Substitutions in a minibinder against a Weeksellaceae acid phosphatase

The starting design was a 70-residue minibinder that sat with its first and third helices against a helical patch of an acid phosphatase from Weeksellaceae.

Target sequence: MKKILLTGGLILSFISCSAQKADHDTKDLVNATAWMQNAGEYKALTIQAYQLAQIRLAQILTQEVSEKPRAIVLDIDETVLDNSPYQAYQIENKKNFNQEDWSKWTRLAQAEPIAGALNFLNFTKNNGVEIFYVSNRSEAERVPTLENLQKKNFPYADNDHLILKTDKSSKESRRQKLSEKYNIVLFFGDNLSDFSDMYYYNNEGKTSSEKVLEHPELFGSKFIILPNAMYGDWESSMYKKNTDKKLSNEQVKMKSLRSFTTQNINQ

Starting binder sequence: GDDDGGDDDEEARIRALSKRALELLRQTLASTDPAEKQRLAEQYFDVVALMPKNVAKNYINVGVHLILAQ

Modelled complex:
């Protein structure tokens, strides 16, 4: 049941022994995957995020004093590496996420860099700022992950700067441990939980959308978000909130939509 | 400390130019004298011109946004 883990939050445990609902639907994934693979707008958004980060890093380096060495923290998947070929495979083969097929993909070490990432990371390295990749890929994926980063010429692609998941999807303890030695000046990710545990669903009463709006000043100054419509905590939290066990994940998503109504207009 | 003279030498050169460019940027942003700011800004872009094109783009972007647009 728990074998299907792990990449940045699209881990839906559709596991049988009992009642993994066989209701998977890749139609939503087709549109998201096609957009991320083909749209110049997606590339423009990722380039914009990394160009903004570059200006912020230059401001930090020239206008702030730091007693600790400076570092940045990045997620890997959909932040520095493009895994959309795996999603295309899921669509073509009518499969849900599963660890076996994911491992086949990661062992190829063929994920392309996210547009803008390498240019920014080389600028970061050239200015003496350390780079830590903090990912929820498993330790079993360490070797192919390093191989992929090295093959694509990512800086700091070594064991000391790659921090993978051990027992918790929460990155909080990993961020805290790094902050003991480094002044972490920027955080990068495609999921809000890459920045802080405050954005997890478990903080009752407020949605992650509401929490973002409470502190919008953090985005673009400390938190650099990358777009990802293929999967993420936004989707999995909808499924976790659902108490009606009869609903499929697709039905839960459909119920989340808020349409205008024409009833009052037509009367 | 190895023999990889080509790549290590270029990497060290880029670091030195980067350090020089950031110091000029810091001085430019801190100055309150318009003539001094102009001279420092010119030196910044002169250092950037010594960088490989792919590296120089970053410092042009920084210079445009932090020096020229402000």
């Amino acid at each position: 049941m728990k074998k299907i883990l792990l990449t940045g939050g699209l881990i839906l445990s559709f596991i049988s022994c009992s009642a993994q609902k066989a209701d998977h639907d890749t139609k939503d994934l087709v549109n998201a995957t096609a957009w991320m693979q083909n749209a110049g707008e997606y590339k423009a958004l990722t380039i914009q995020a990394y160009q903004l980060a570059q200006i912020r890093l230059a401001q930090i380096l020239t206008q702030e004093v730091s007693e600790k060495p400076r570092a940045i923290v990045l997620d890997i998947d959909e932040t520095v590496l493009d895994n959309s070929p795996y999603q295309a495979y899921q669509i073509e083969n009518k499969k849900n996420f599963n660890q076996e097929d994911w491992s086949k993909w990661t062992r190829l070490a063929q994920a392309e860099p996210i547009a803008g990432a390498l240019n920014f990371l080389n600028f970061t390295k050239n200015n003496g700022v350390e780079i830590f990749y903090v990912s929820n890929r498993s330790e079993a994926e360490r070797v192919p992950t390093l191989e992929n980063l090295q093959k694509k010429n990512f800086p700091y692609a070594d064991n000391d700067h790659l921090i993978l998941k051990t027992d918790k999807s929460s990155k909080e303890s990993r961020r805290q441990k790094l902050s003991e030695k480094y002044n972490i000046v920027l955080f990068f990710g495609d999921n809000l939980s890459d920045f802080s545990d405050m954005y997890y669903y478990n903080n009752e009463g407020k949605t992650s959308s509401e929490k973002v709006l409470e502190h919008p000043e953090l985005f673009g100054s400390k938190f650099i978000i990358l777009p990802n419509a293929m999967y993420g905590d936004w989707e999995s939290s909808m499924y976790k909130k659902n108490t009606d066990k009869k609903l499929s994940n697709e039905q839960v998503k459909m119920k989340s939509l808020r349409s205008f109504t024409t009833q009052n207009i037509n009367q | 400390g190895d023999d990889d003279g080509g790549d290590d030498d270029e990497e060290a050169r880029i670091r030195a130019l980067s350090k020089r460019a950031l110091e000029l940027l810091r001085q430019t942003l801190a100055s309150t004298d318009p003539a001094e700011k102009q001279r420092l800004a010119e030196q910044y872009f002169d250092v950037v011109a010594l960088m490989p094109k792919n590296v120089a783009k970053n410092y042009i972007n920084v210079g445009v946004h932090l020096i020229l647009a402000q």

The binder's first helix lay along target L61, T62, N126 and N127, while its third covered target Q54, I55, A58, Q59 and F123 and reached N119 and N127. All structures and binding changes described here were computed by a prediction model, not measured. Each candidate carried one substitution in the binder and was compared with its parent, the best design up to that point.

The first candidate, R26N, replaced a first-helix arginine that rested against target T62. This variant was predicted to bind far less tightly than the parent. The asparagine still met T62, so the contacts did not explain the loss, although arginine's length or charge may have mattered.

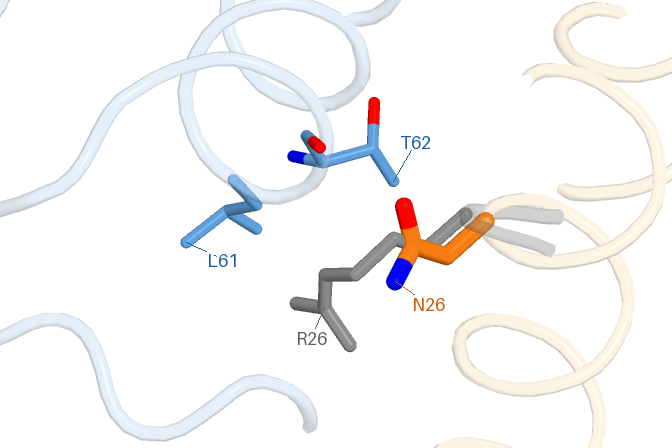
R26N is shown near target L61 and T62, with the old side chain in gray, the new one in orange and target residues in blue. Only one of the repeated predictions is pictured each time, with dashes for its possible hydrogen bonds; a bond that most other predictions lack is treated as absent in the text.

N58Y changed a third-helix asparagine that hydrogen-bonded to target Q54 and N119 and lay against Q54 and F123. It made for a much worse binder in the prediction. The tyrosine could not be placed reliably, but a plausible reading is that its ring was too large for a site suited to a compact amide.

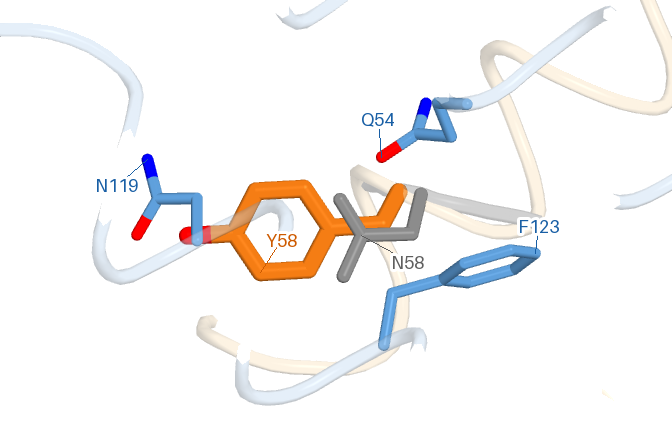
N58Y is shown with target Q54, N119 and F123.

L22M exchanged a first-helix leucine that touched target L61 and N127. The substitution was predicted to favor binding. Methionine kept L61 and reached A58 in place of N127, probably because its flexible, unbranched chain could settle onto the nonpolar part of the surface. This candidate became the parent.

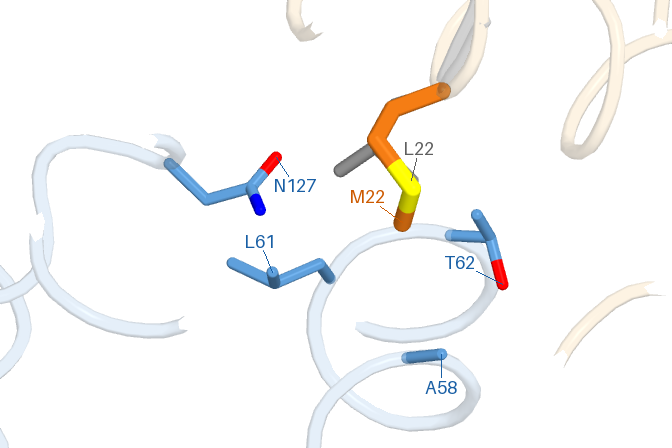
L22M is shown among target A58, L61, T62 and N127.

L29F enlarged a first-helix leucine that only grazed target T62 and Q63. The variant was predicted to bind less tightly than the parent. Phenylalanine lay more fully against both residues, and binder R26 gained a hydrogen bond to the backbone of target L61. These gains left the outcome unexplained, a reminder that added contact need not improve an interface.

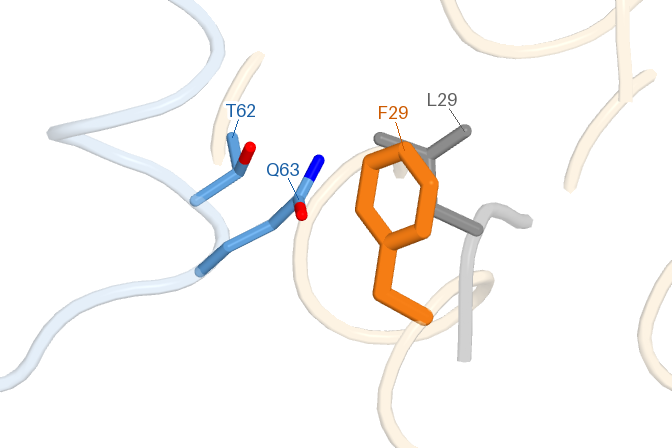
L29F is shown beside target T62 and Q63.

E11D shortened a first-helix glutamate that formed a salt bridge with target K125. The result was an essentially unchanged binder in the prediction, and the parent was kept. Aspartate had the same charge but no stable contact with the target, which suggests that the bridge contributed little, as is common for ion pairs exposed to water.

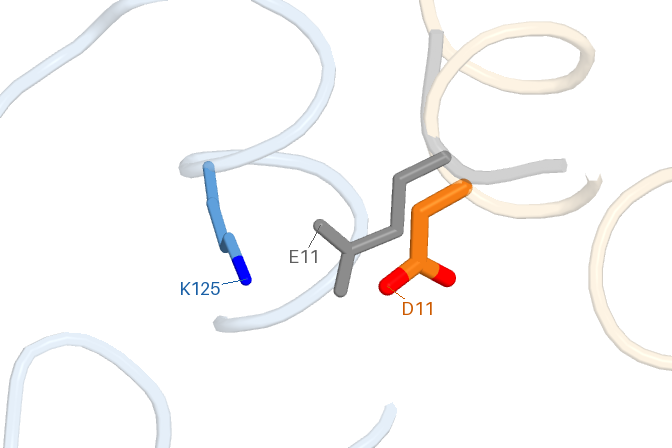
E11D is shown with target K125.

N61T replaced a third-helix asparagine that hydrogen-bonded to target Q54. Its computed influence on binding was about neutral, and it was not carried forward. Threonine only brushed Q54, and binder N58 now bonded to Q54 through its backbone instead of its side chain. The bond from position 61 therefore seemed dispensable, at least while N58 still engaged Q54.

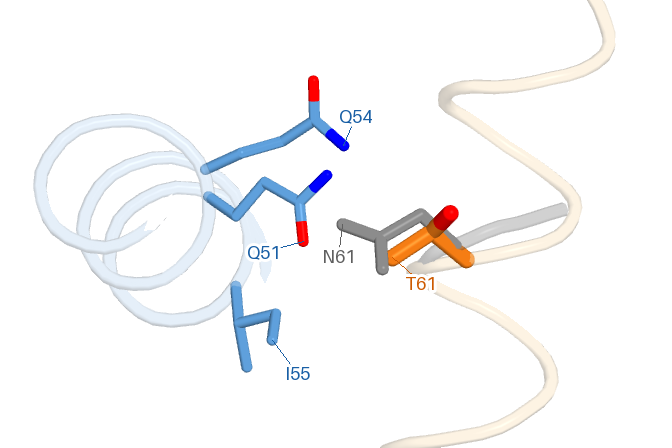
N61T is shown near target Q51, Q54 and I55.

R26Y put an aromatic ring in place of the arginine lying against target T62. This variant was predicted to bind less tightly than the parent. Tyrosine preserved the contact, as asparagine had, so touching T62 was apparently not enough. Both substitutions removed a positive charge and a long, flexible chain, and either loss could have been responsible.

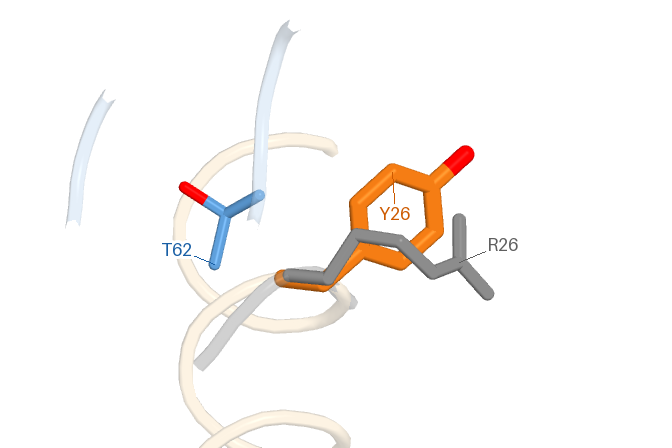
R26Y is shown beside target T62.

S18D introduced a charge at a small first-helix serine that sat against target N126. It made for a far worse predicted binder. Aspartate hardly reached N126, and binder I14 lost its own contact with that residue, while binder N61 gained a hydrogen bond to the backbone of target Q51 and a contact with I55. A larger group that is costly to strip of water may have shifted the binder away from N126.

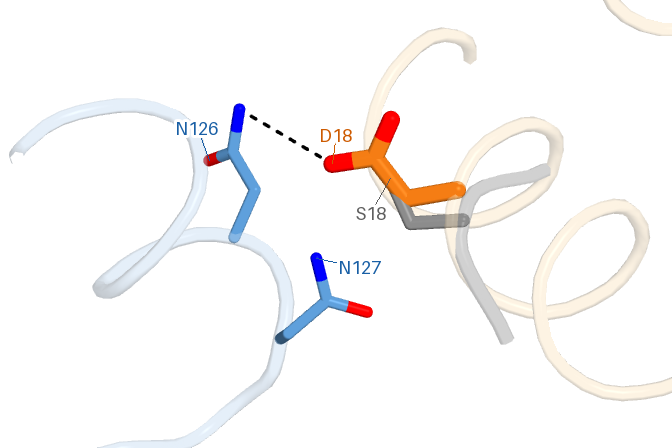
S18D is shown with target N126 and N127.

Y59R replaced a third-helix tyrosine that leaned on target F123 and hydrogen-bonded to N127. The substitution strongly disfavored binding in the model. Arginine still touched F123 but made no bond to N127. Binder N58 also lost its bond and packing with target Q54, and binder I14 left N126, although binder V62 picked up I55. The rigid ring with its polar tip had probably helped seat both helices.

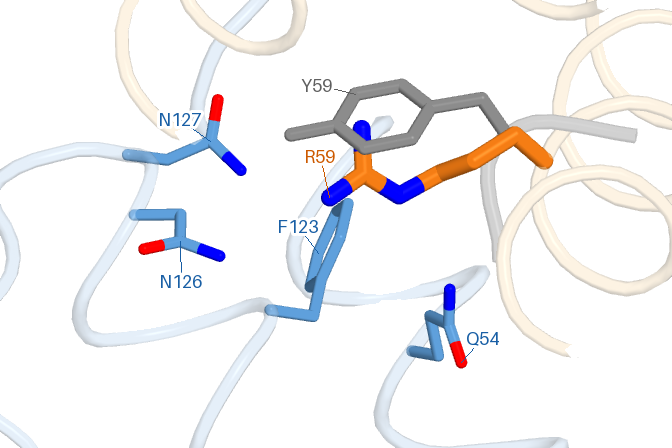
Y59R is shown among target Q54, F123, N126 and N127.

I14R swapped a first-helix isoleucine, in contact with target N126, for a long, positively charged residue. The variant was expected to bind less tightly than the parent. Arginine found no lasting partner on the target, and binder S18 lost touch with N126 as well. The charged side chain likely preferred solvent to the surface that isoleucine had covered.

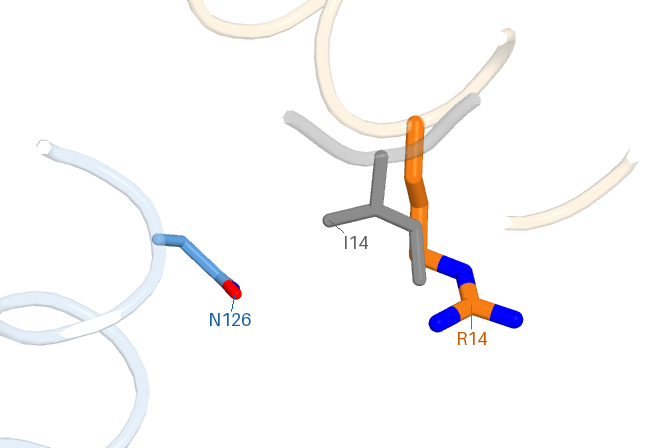
I14R is shown near target N126.

M22R placed a charge where methionine lay against target A58 and L61. In the prediction it produced a much worse binder. Arginine kept L61 and formed a hydrogen bond to N127 but gave up A58. The new bond apparently could not repay the lost packing and the cost of holding a charge beside nonpolar residues.

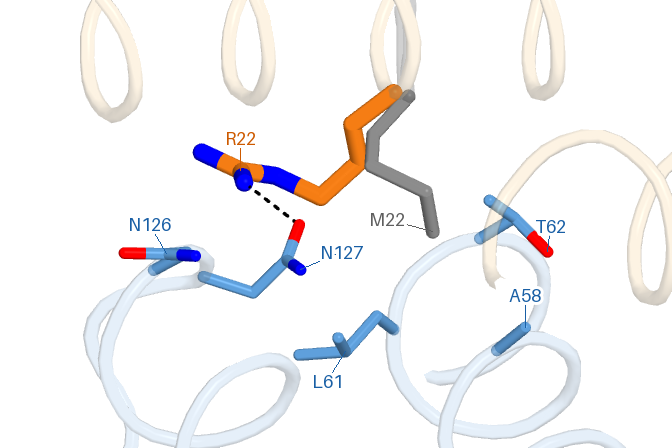
M22R is shown with target A58, L61, T62, N126 and N127.

M22Y replaced the same methionine, over target A58 and L61, with an aromatic residue. This was predicted to disfavor binding strongly. The model gave no dependable placement for the tyrosine, so its contacts could not be interpreted. Taken with leucine and arginine, the result suggested a site that prefers a slim, flexible and nonpolar side chain.

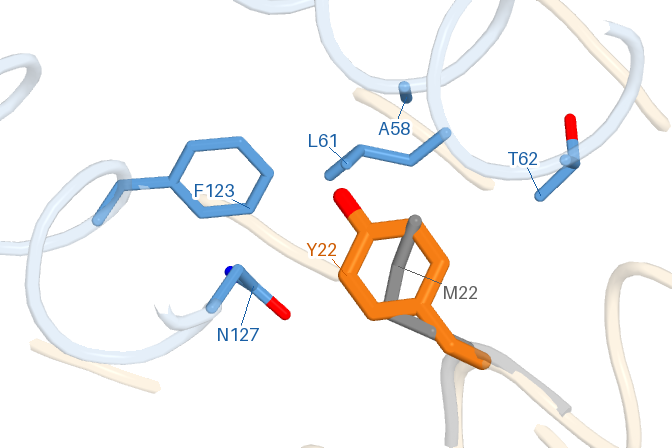
M22Y is shown with target A58, L61, T62, F123 and N127.

I14D put a short acidic residue in place of the isoleucine next to target N126. This variant had weaker predicted binding than the parent. Like arginine, aspartate made no persistent contact with the target. Since opposite charges both did harm, the loss of isoleucine's nonpolar bulk was a likelier cause than the sign of the charge.

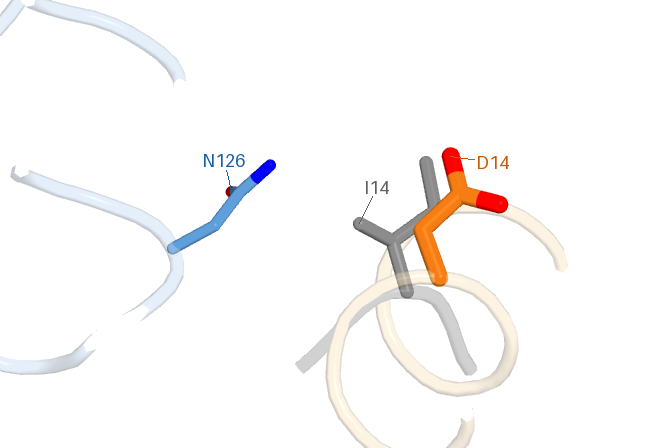
I14D is shown beside target N126.

L68Y changed a leucine near the end of the third helix that had no stable contact with the target. It made for a better predicted binder and became the parent, carrying L22M with it. Tyrosine did not engage the target steadily either, and binder L66 lost its contact with target I55. The contacts did not account for the gain, though an indirect effect on the helix end is possible.

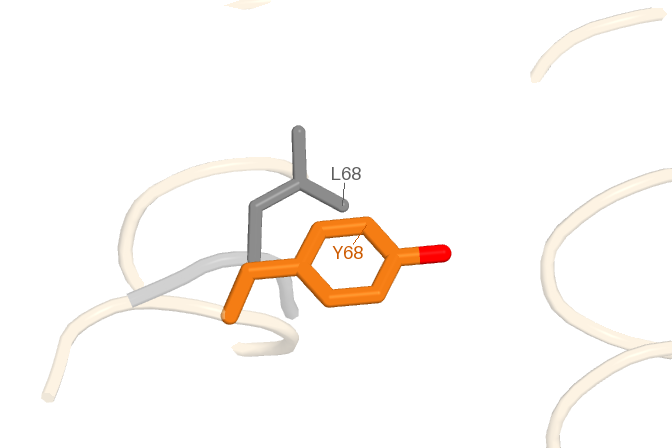
L68Y is shown with no target residue close enough to be drawn.

N58H replaced the asparagine that hydrogen-bonded to target Q54 and N119 and rested against Q54 and F123. The substitution was computed to disfavor binding. Histidine bonded to Q54 through both backbone and side chain and touched Q54, N119 and F123, but the hydrogen bond to N119 was gone. Together with N58Y, this suggested that a small amide bridges Q54 and N119 better than a ring can.

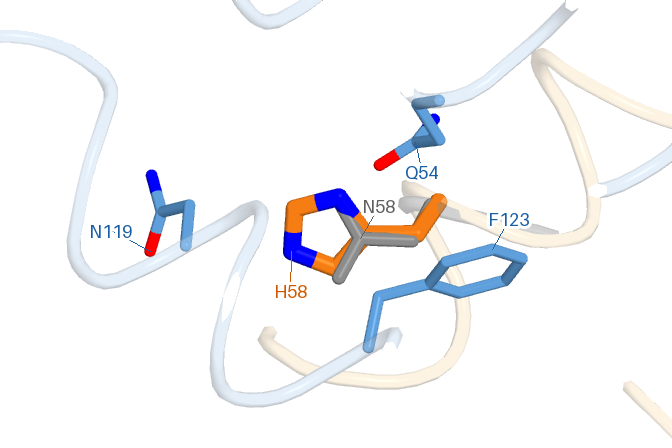
N58H is shown with target Q54, N119 and F123.

The best design overall was L22M/L68Y, which had a confidently modelled interface and was predicted to bind far better than the starting design.

Final binder sequence: GDDDGGDDDEEARIRALSKRAMELLRQTLASTDPAEKQRLAEQYFDVVALMPKNVAKNYINVGVHLIYAQ

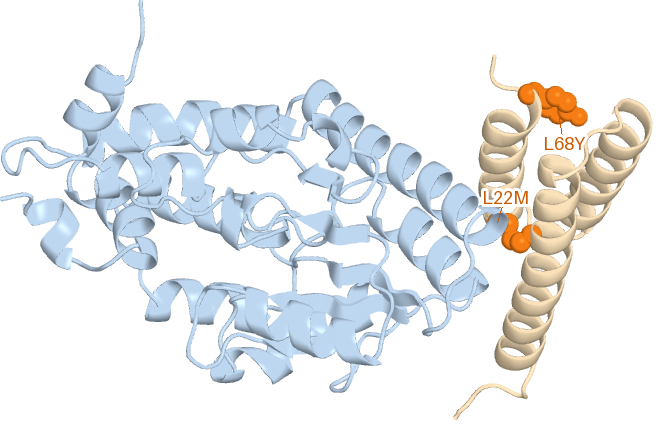
The final complex is shown with the target in pale blue, the binder in pale orange and the L22M/L68Y side chains as orange spheres.

For this target, the predictions favored a third helix with a compact amide at binder position 58, linking target Q54 and N119, and a tyrosine at 59, lying against target F123 and bonding to N127. On the first helix they favored a flexible, nonpolar methionine at 22 over target A58 and L61, isoleucine at 14 and a small, neutral serine at 18 beside target N126, and arginine at 26 against target T62. Tyrosine was preferred to leucine at binder position 68 for reasons the contacts did not reveal. Binder L25, V62, H65 and L66 also lined the interface but were never varied, while positions 11 and 61 tolerated the modest changes tried.

The predictions argued against charged residues at binder positions 14, 18 and 22, rings at 22, 26, 29 and 58, asparagine at 26 and arginine at 59. On the whole, they favored side chains that matched the size and polarity of their site over those that merely added a contact or a hydrogen bond.